Biochemist: The target is AF_1994, an uncharacterized protein from Archaeoglobus fulgidus. Its site spans helices, strands and loops, mixing hydrophobic and acidic side chains. The binder is a nanobody, numbered sequentially.

Target: SVTVGHTTVYYTNVPDAKAEVLAGYLQEEFGFTSDTDILLSMSGNEYEVRIPSSYSSPSEVEESFKVYFALLASRVSEEVFFGSPVKLVLVTHQNDELFAVKNQYSFEKAGRVFVYFKGVDREQAFNLANYLESLVGENYDWDVIFEQSEGVYHVVPFVGINDASELTPEMENSYQSMATELEDVLGGDVVVHLVNFEGYEVAAFEG

Starting binder: QGQLVESGGGLVQPGGSLRLSCADAGSTFSSYYMAWYRQAPGKERELVARITSGDSTNYADFVKGRFTISRDNAKSTLYLQMNSLKPEDTAMYYCARVRYPGSSFGYDYWGQGTRVTVSA

Co-folded model of the target and the binder:
């Protein structure tokens, strides 16, 4: 096993160095203050990471946490395992499975702006991350999905409102300006889709 | 930048009032909720109140009606107006940026806290 802070990783079929990087990554991500045992294994070419929680049953896990956990799988894949397939499994303290996710995206970042991308160039994802970080600064958390479909770039930032009724004129103006500016940054047609933390779209803005 | 700084705590008699402030470098593109949490000695940290970027509010049952959360985007400041304080409100109060609200499991960014003591 390997320990960083309160995070101990028990591992099989995985190099010591990767287990240590995982321990450090999860310690920083979750900030565990109590000793926490992570199980890491590899079967075929997929890493499985079992993360304990205080949840007692699947019905206790909020949709917003499931969305977060799914995005975390992509970050762990890229940041710890160099893009290898990753399955994250949320478990009880008795190691009973609550739910599992696999990485779905590649990942780029600038500061704490996290861009999860598919079907676009990594350079474009990097340009998007830097542009967004220039707007909000290095210490503001922002998860953004970035895809291309039928010649249109779809930029999907997660936002801290529950539904369209919370959208202010200031937010509308700001996101419309962003959609317009992103056409220059990305070199094509852009739609910005605002989604809430359960993954539902609350507004869209065409560049 | 990125540092949340709480202020406004102190010693107050039961039934009194305090206004807590939290300085943050806010943004119109904000991707998170702002919240106040508290932690009494020997107890787990608990949500007091939460506010969205669109000023929708949510309060813990134990404080509803007595406390008001608000924000001033021009000053990048979060507030908690606390009225009708009770001894059980004694705690360290923390400002937070809360990205994925729900269970206690997920990541948040915290200030250092300001102490509120309510005693006769």
């Amino acid at each position: 096993s390997v320990t960083v802070g309160h995070t101990t990783v028990y591992y099989t079929n995985v190099p010591d160095a990767k287990a240590e990087v995982l321990a450090g990554y999860l310690q920083e991500e979750f900030g565990f203050t109590s000793d926490t045992d992570i199980l890491l294994s590899m079967s075929g070419n997929e890493y499985e990471v079992r993360i304990p929680s205080s949840y007692s049953s699947p019905s206790e896990v909020e949709e917003s946490f499931k969305v977060y956990f799914a995005l975390l799988a992509s970050r762990v894949s890229e940041e710890v395992f160099f893009g290898s397939p990753v399955k994250l499994v949320l478990v009880t303290h008795q190691n009973d499975e609550l739910f599992a996710v696999k990485n779905q995206y590649s990942f780029e970042k600038a500061g704490r702006v996290f861009v999860y991308f598919k079907g676009v160039d990594r350079e474009q994802a990097f340009n998007l991350a830097n542009y967004l970080e220039s707007l909000v600064g290095e210490n503001y958390d922002w998860d953004v999905i970035f895809e291309q479909s039928e010649g249109v770039y779809h930029v999907v930032p997660f936002v801290g409102i529950n539904d369209a009724s919370e959208l202010t004129p200031e937010m509308e103006n700001s996101y419309q300006s962003m959609a317009t500016e992103l056409e220059d940054v990305l070199g094509g047609d852009v739609v910005v889709h605002l989604v809430n933390f359960e993954g539902y779209e609350v507004a869209a803005f065409e560049g | 930048q990125g540092q949340l700084v709480e202020s406004g705590g102190g010693l107050v008699q039961p039934g009194g009032s305090l206004r807590l402030s939290c300085a943050d470098a806010g943004s119109t593109f904000s991707s998170y909720y702002m919240a106040w949490y508290r932690q009494a000695p020997g107890k787990e940290r608990e949500l007091v109140a939460r506010i969205t970027s669109g000023d929708s509010t949510n309060y813990a049952d134990f404080v509803k009606g007595r406390f008001t959360i608000s924000r001033d985007n021009a000053k990048s400041t979060l507030y908690l107006q606390m009225n009708s304080l009770k001894p059980e409100d004694t705690a360290m109060y923390y400002c937070a940026r809360v990205r994925y609200p729900g269970s206690s499991f997920g990541y948040d960014y915290w200030g250092q806290g300001t102490r509120v003591t309510v005693s006769a």

Structural biologist: None of these binders has been made or assayed; every structure and outcome is computed.

Biochemist: The first trial puts tryptophan in place of the binder's Phe29, in CDR1. The starting design has no reliable pose to show contacts. Is the variant a stronger binder?

Structural biologist: Yes, predicted far stronger, so it becomes the template for further mutations. Trp29 nestles among target Leu135, Val136, Trp142, Ser174, Tyr175 and Met178, its backbone hydrogen-bonding to Tyr175. This largely hydrophobic pocket seems to suit an aromatic ring, though that leaves phenylalanine's showing unexplained.

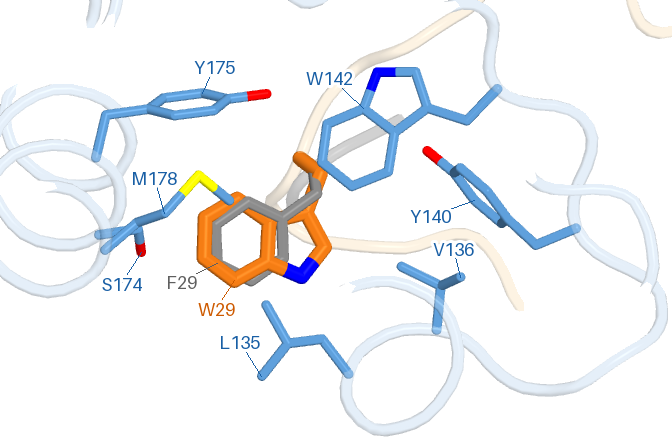
Tryptophan (orange) in place of Phe29 (gray), with target residues including Trp142 and Tyr175 in blue. Each close-up shows one of several predicted models, with close polar atoms joined by dashes; the description keeps to bonds found in a majority of the models.

Biochemist: Next come phenylalanine in place of that Trp29, threonine in place of Ser30, which contacts target Gly160 and Met171, and serine in place of CDR3's Pro101, which contacts target Ser64 and Phe197. Could they boost binding?

Structural biologist: No, predicted binding stays level, and the template stands. Phe29 occupies the pocket, Thr30 adds hydrogen bonds to target Tyr175, and Ser101 trades target Phe197 for Glu62. Gains and losses may cancel.

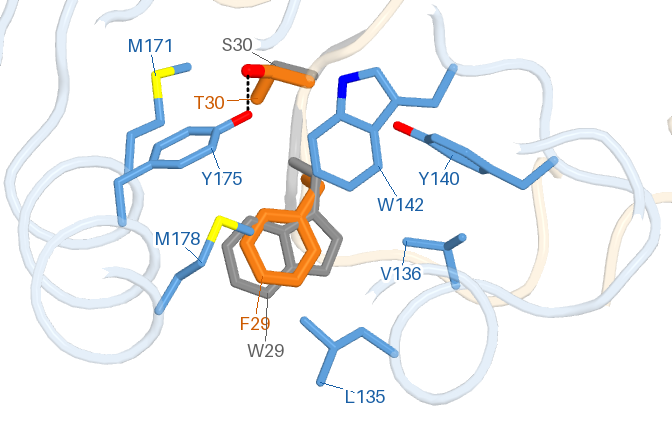
Phenylalanine in place of Trp29 and threonine in place of Ser30, near target Met171 and Tyr175.

Biochemist: Do the same mutations at 29 and 101 strengthen the hold alongside threonine in place of Tyr107, which has no stable partner?

Structural biologist: No, modelled binding weakens. Thr107 finds no partner either, and Ser101 loses target Phe197 and the hydrogen bond to Ser64, perhaps loosening CDR3.

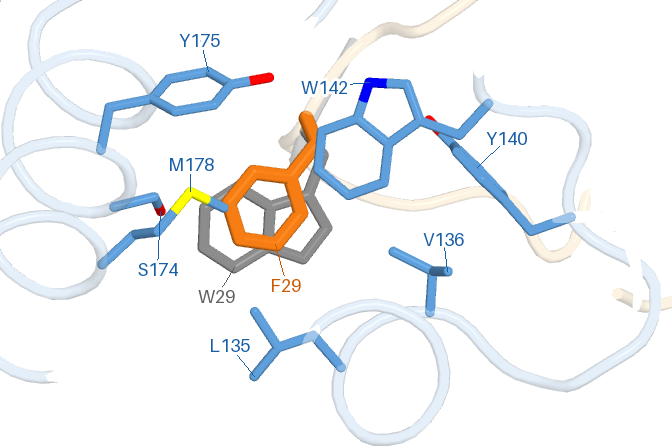
Phenylalanine in place of Trp29, near target Leu135 and Trp142.

Biochemist: If built, would tyrosine in place of the pocket's Trp29, again with serine in place of Pro101, beat the template?

Structural biologist: Most likely, by a slight predicted margin, and both are carried forward. Tyr29 keeps the pocket contacts, Ser101 holds target Ser64 but not Phe197, and binder Ser30 gains a possibly helpful backbone hydrogen bond to target Tyr140.

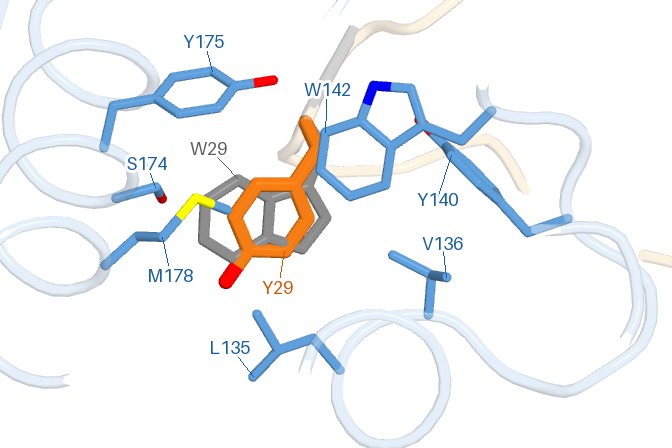
Tyrosine in place of Trp29, near target Trp142 and Tyr175.

Biochemist: Where does phenylalanine in place of that Tyr29 stand, paired with isoleucine in place of Val98, which lacks lasting target contacts?

Structural biologist: Behind the template in predicted binding. Neither position changes partners, so the cause is unclear, although binder Ser30 loses target Met171 and binder Ser31 loses a hydrogen bond to target Tyr140.

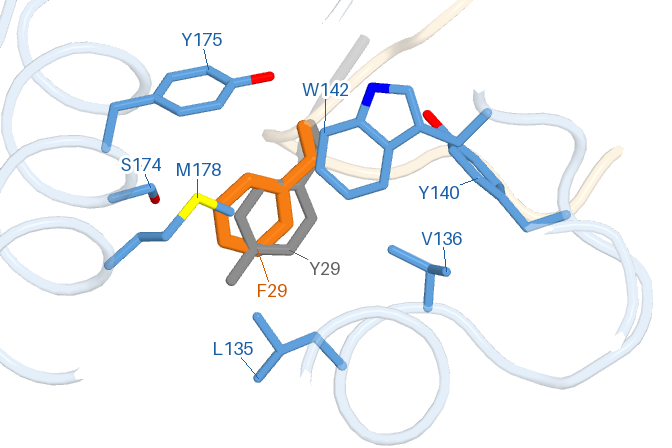
Phenylalanine in place of Tyr29, near target Tyr140 and Trp142.

Biochemist: Now take valine in place of Gly54, valine in place of Tyr100 and alanine in place of Gly102. Both glycines only graze the target, while Tyr100 lies against target Ser64, Tyr68 and Phe197 and hydrogen-bonds to Asp143. Is this a stronger binder?

Structural biologist: No, predicted far weaker, without a dependable pose. Losing tyrosine's ring and hydroxyl is a plausible cause, but the three mutations aren't separated.

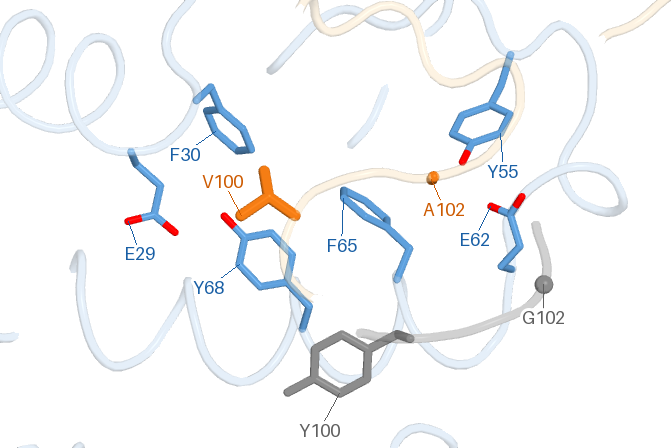
Valine in place of Tyr100 and alanine in place of Gly102, near target Phe65 and Tyr68, with the old binder overlaid on the new pose.

Biochemist: Could binding benefit from tryptophan in place of the pocket's Tyr29, plus arginine in place of Ser104, which hydrogen-bonds to target Ser54?

Structural biologist: No, it is expected to stay level. Trp29 keeps the same partners. Arg104 reaches the backbone of target Glu28 and Glu29, but binder Phe105 leaves target Phe30 and Phe32, possibly offsetting that.

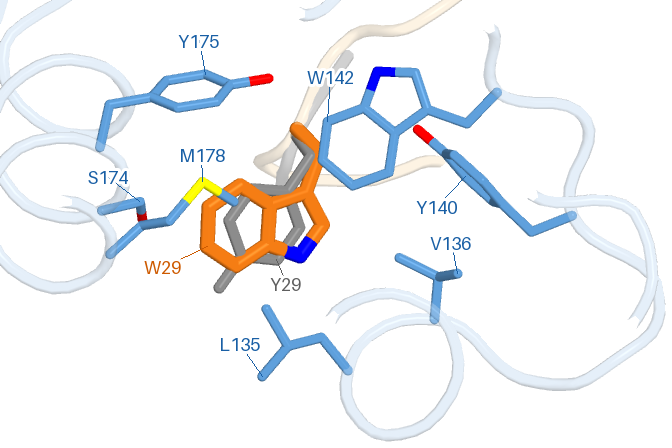
Tryptophan in place of Tyr29, near target Val136 and Met178.

Biochemist: Consider phenylalanine in place of Tyr29, proline in place of Ser101, whose backbone bonds to target Ser64, and threonine in place of Tyr107, which brushes target Glu29. Do they strengthen the hold?

Structural biologist: Yes, computed binding strengthens, giving a new template. Phe29 keeps the pocket, Pro101 regains target Phe197, and Thr107 meets target Tyr68. Only proline distinguishes this from the third trial's variant, so it earns credit, perhaps by adding packing and stiffening the loop. Likewise, only Thr107 distinguishes it from the starting design, so that helps too in this setting.

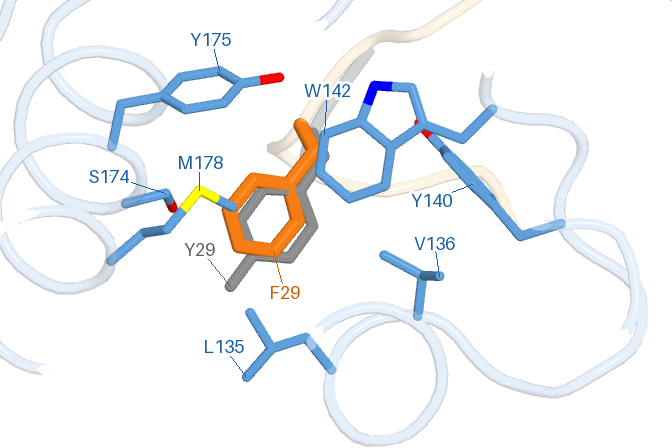
Phenylalanine in place of Tyr29, near target Trp142 and Met178.

Biochemist: Binder Ser31 hydrogen-bonds to target Tyr140 and Asp141 and touches Trp142. Would asparagine in its place beat the template, with serine in place of the restored Pro101 and arginine in place of Ser104, now skimming target Ser54 and Tyr55?

Structural biologist: Probably not; it is predicted to fall far short, with no trustworthy pose. Ser101 and Arg104 are tolerated together in the seventh trial, so I suspect asparagine crowds a tight spot.

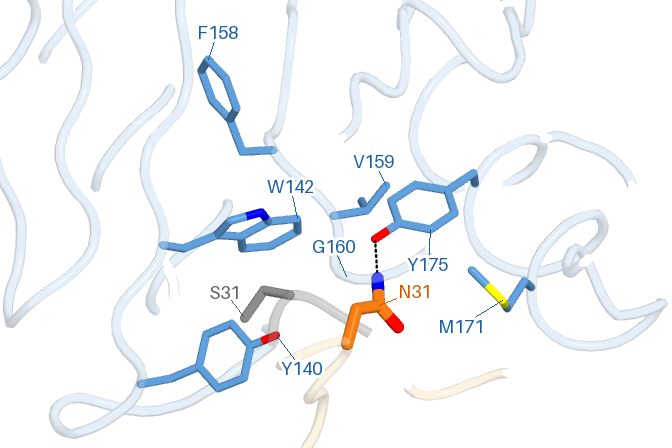
Asparagine in place of Ser31, near target Tyr140 and Trp142.

Biochemist: Binder Thr28 touches target Glu170 and hydrogen-bonds to Ser174. Where does proline in its place stand, with alanine in place of Pro101, which rests on target Phe197?

Structural biologist: Behind the template, by prediction. Pro28 touches both partners without the hydrogen bond, and Ala101 loses target Phe197. Either loss could matter.

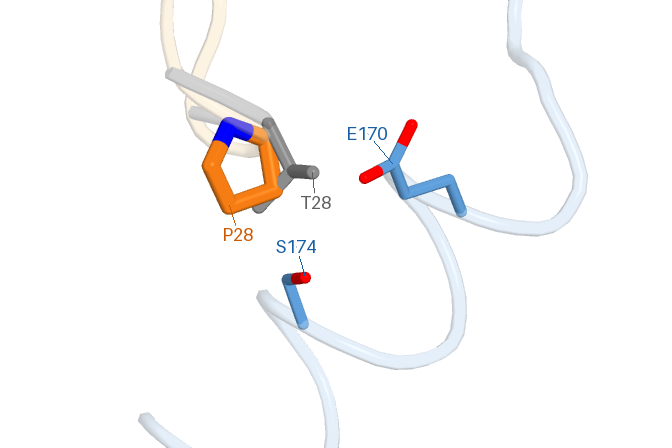
Proline in place of Thr28, near target Glu170 and Ser174.

Biochemist: Is the binder stronger with aspartate in place of Ser31, beside target Tyr140, again with serine in place of Pro101 and arginine in place of Ser104?

Structural biologist: No, predicted far weaker, and the pose is again uncertain. That fits a need for something small at 31, though no variant isolates it.

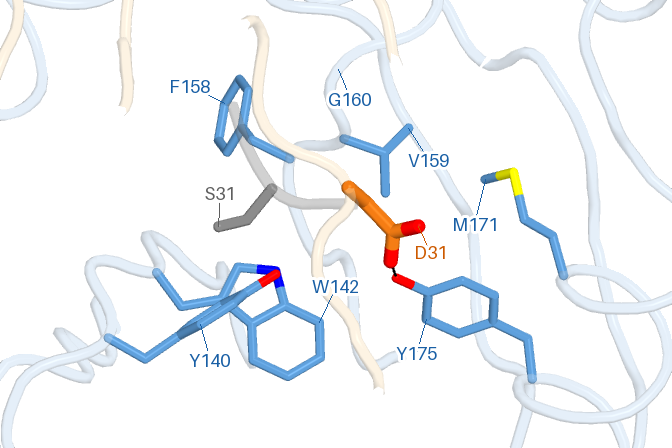
Aspartate in place of Ser31, near target Tyr140 and Gly160.

Biochemist: From those same template contacts, could proline in place of Thr28, arginine in place of Pro101 and threonine in place of Ser104 boost binding?

Structural biologist: No, they reduce predicted binding. Arg101 forms a salt bridge with target Glu62 but leaves Phe197, Pro28 loses target Ser174, and Thr104 hardly engages. Binder Tyr100 also loses target Val67 and Leu71, so lost packing may outweigh the charge pair.

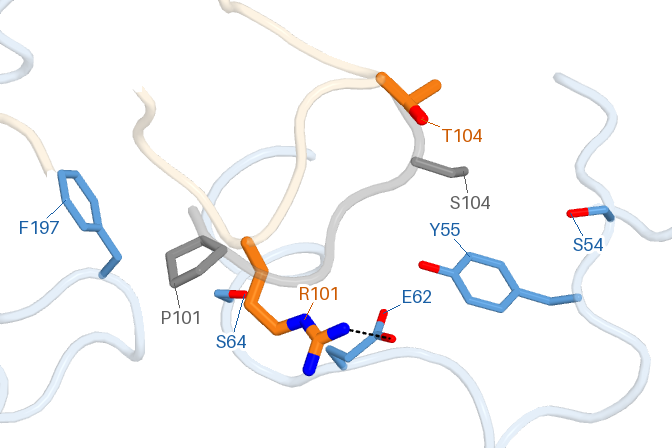
Arginine in place of Pro101 and threonine in place of Ser104, near target Glu62 and Phe197.

Biochemist: Take aspartate in place of Ser27, which touches target Tyr140, and proline in place of Thr28, by target Ser174. Add alanine in place of Gly102 and threonine in place of Ser104, both grazing target Tyr55. Does the hold strengthen?

Structural biologist: Yes, slightly in the model, and all four join the template. Asp27 hydrogen-bonds to target Tyr140, and Pro28 leans on that ring. Ala102 meets target Phe65, and Thr104 target Tyr55. Small additions against aromatic surfaces may help, but no single mutation can take credit.

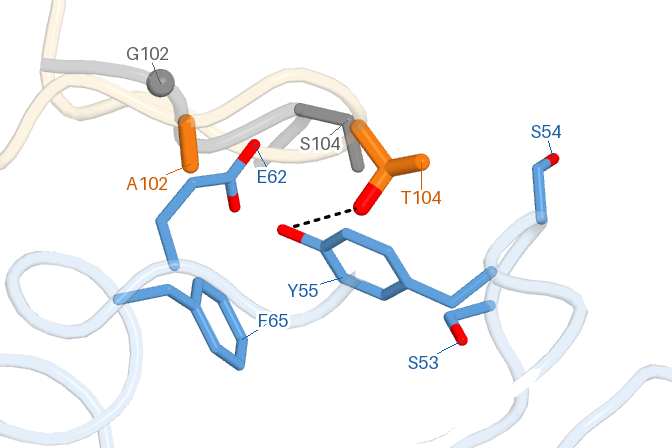
Threonine in place of Ser104 and alanine in place of Gly102, near target Tyr55 and Phe65.

Biochemist: Would serine in place of that Ala102 and arginine in place of that Thr104 beat the template, with glycine in place of Ser103, which hydrogen-bonds to target Glu62?

Structural biologist: Probably not; they are predicted to be even, so the template stays. Ser102 hydrogen-bonds to target Tyr55 and Glu62, and Arg104 pairs with target Glu60, while Gly103 keeps only its backbone bond. The new polar contacts may merely repay the cost of shedding water.

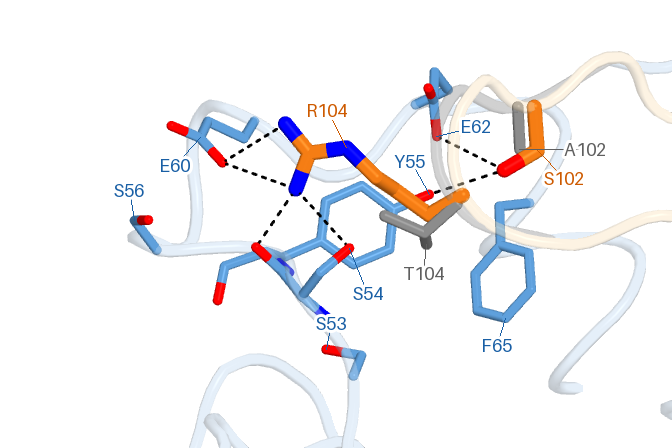
Arginine in place of Thr104 and serine in place of Ala102, near target Glu60 and Glu62.

Biochemist: Binder Arg99 lies against target Asp141 and Phe197 and forms a salt bridge with Asp143. Where does valine in its place stand?

Structural biologist: Far behind in predicted binding. Val99 retains only target Phe197, suggesting this acidic patch wants a long, positive side chain.

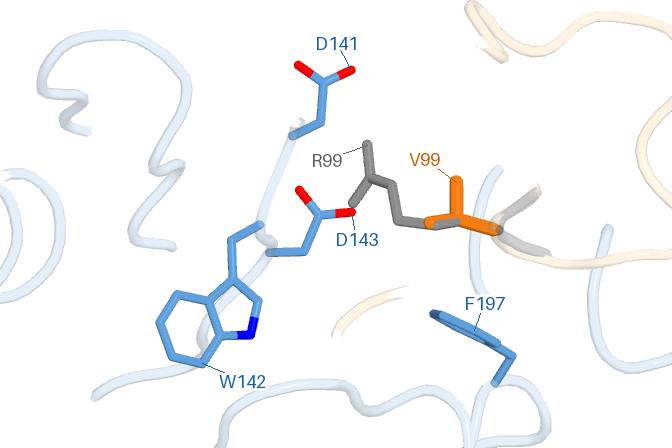
Valine in place of Arg99, near target Asp141, Asp143 and Phe197.

Biochemist: Is the binder stronger with valine in place of Tyr32, which rests against target Tyr140?

Structural biologist: No, predicted far weaker. Val32 loses that contact, and binder Ser30 and Ser31 lose backbone hydrogen bonds to the same residue. The ring probably braces CDR1.

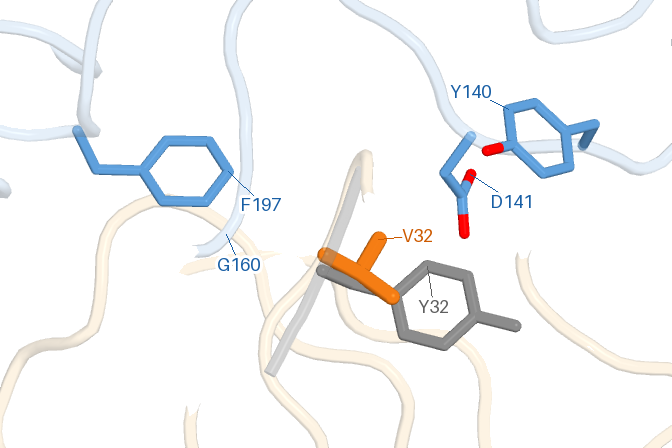
Valine in place of Tyr32, near target Tyr140 and Asp141.

Biochemist: Which design comes out best overall?

Structural biologist: The thirteenth trial's, predicted to bind far better than the start. It differs by Asp27, Pro28, Ala102, Thr104 and Thr107.

Final binder: QGQLVESGGGLVQPGGSLRLSCADAGDPFSSYYMAWYRQAPGKERELVARITSGDSTNYADFVKGRFTISRDNAKSTLYLQMNSLKPEDTAMYYCARVRYPASTFGTDYWGQGTRVTVSA

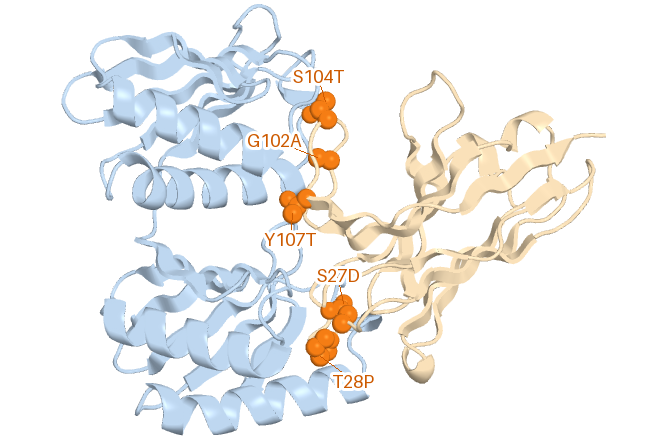
The final complex, with the target pale blue, the binder pale orange and side chains changed from the start as orange spheres.

Biochemist: So what does this target want from a binder?

Structural biologist: In CDR1, the predictions favor an aromatic ring at 29 for the hydrophobic pocket, with phenylalanine, tyrosine and tryptophan all fitting, plus small Ser31 and aromatic Tyr32 against target Tyr140. In CDR3, they favor positive Arg99 and aromatic Tyr100 at target Asp143, Pro101 on target Phe197, and threonine at 107 alongside that proline. They argue against valine at 32 or 99 and, less certainly, against enlarging 31 or removing the ring at 100. Designs with extra salt bridges from 101 or 104 show no predicted gain.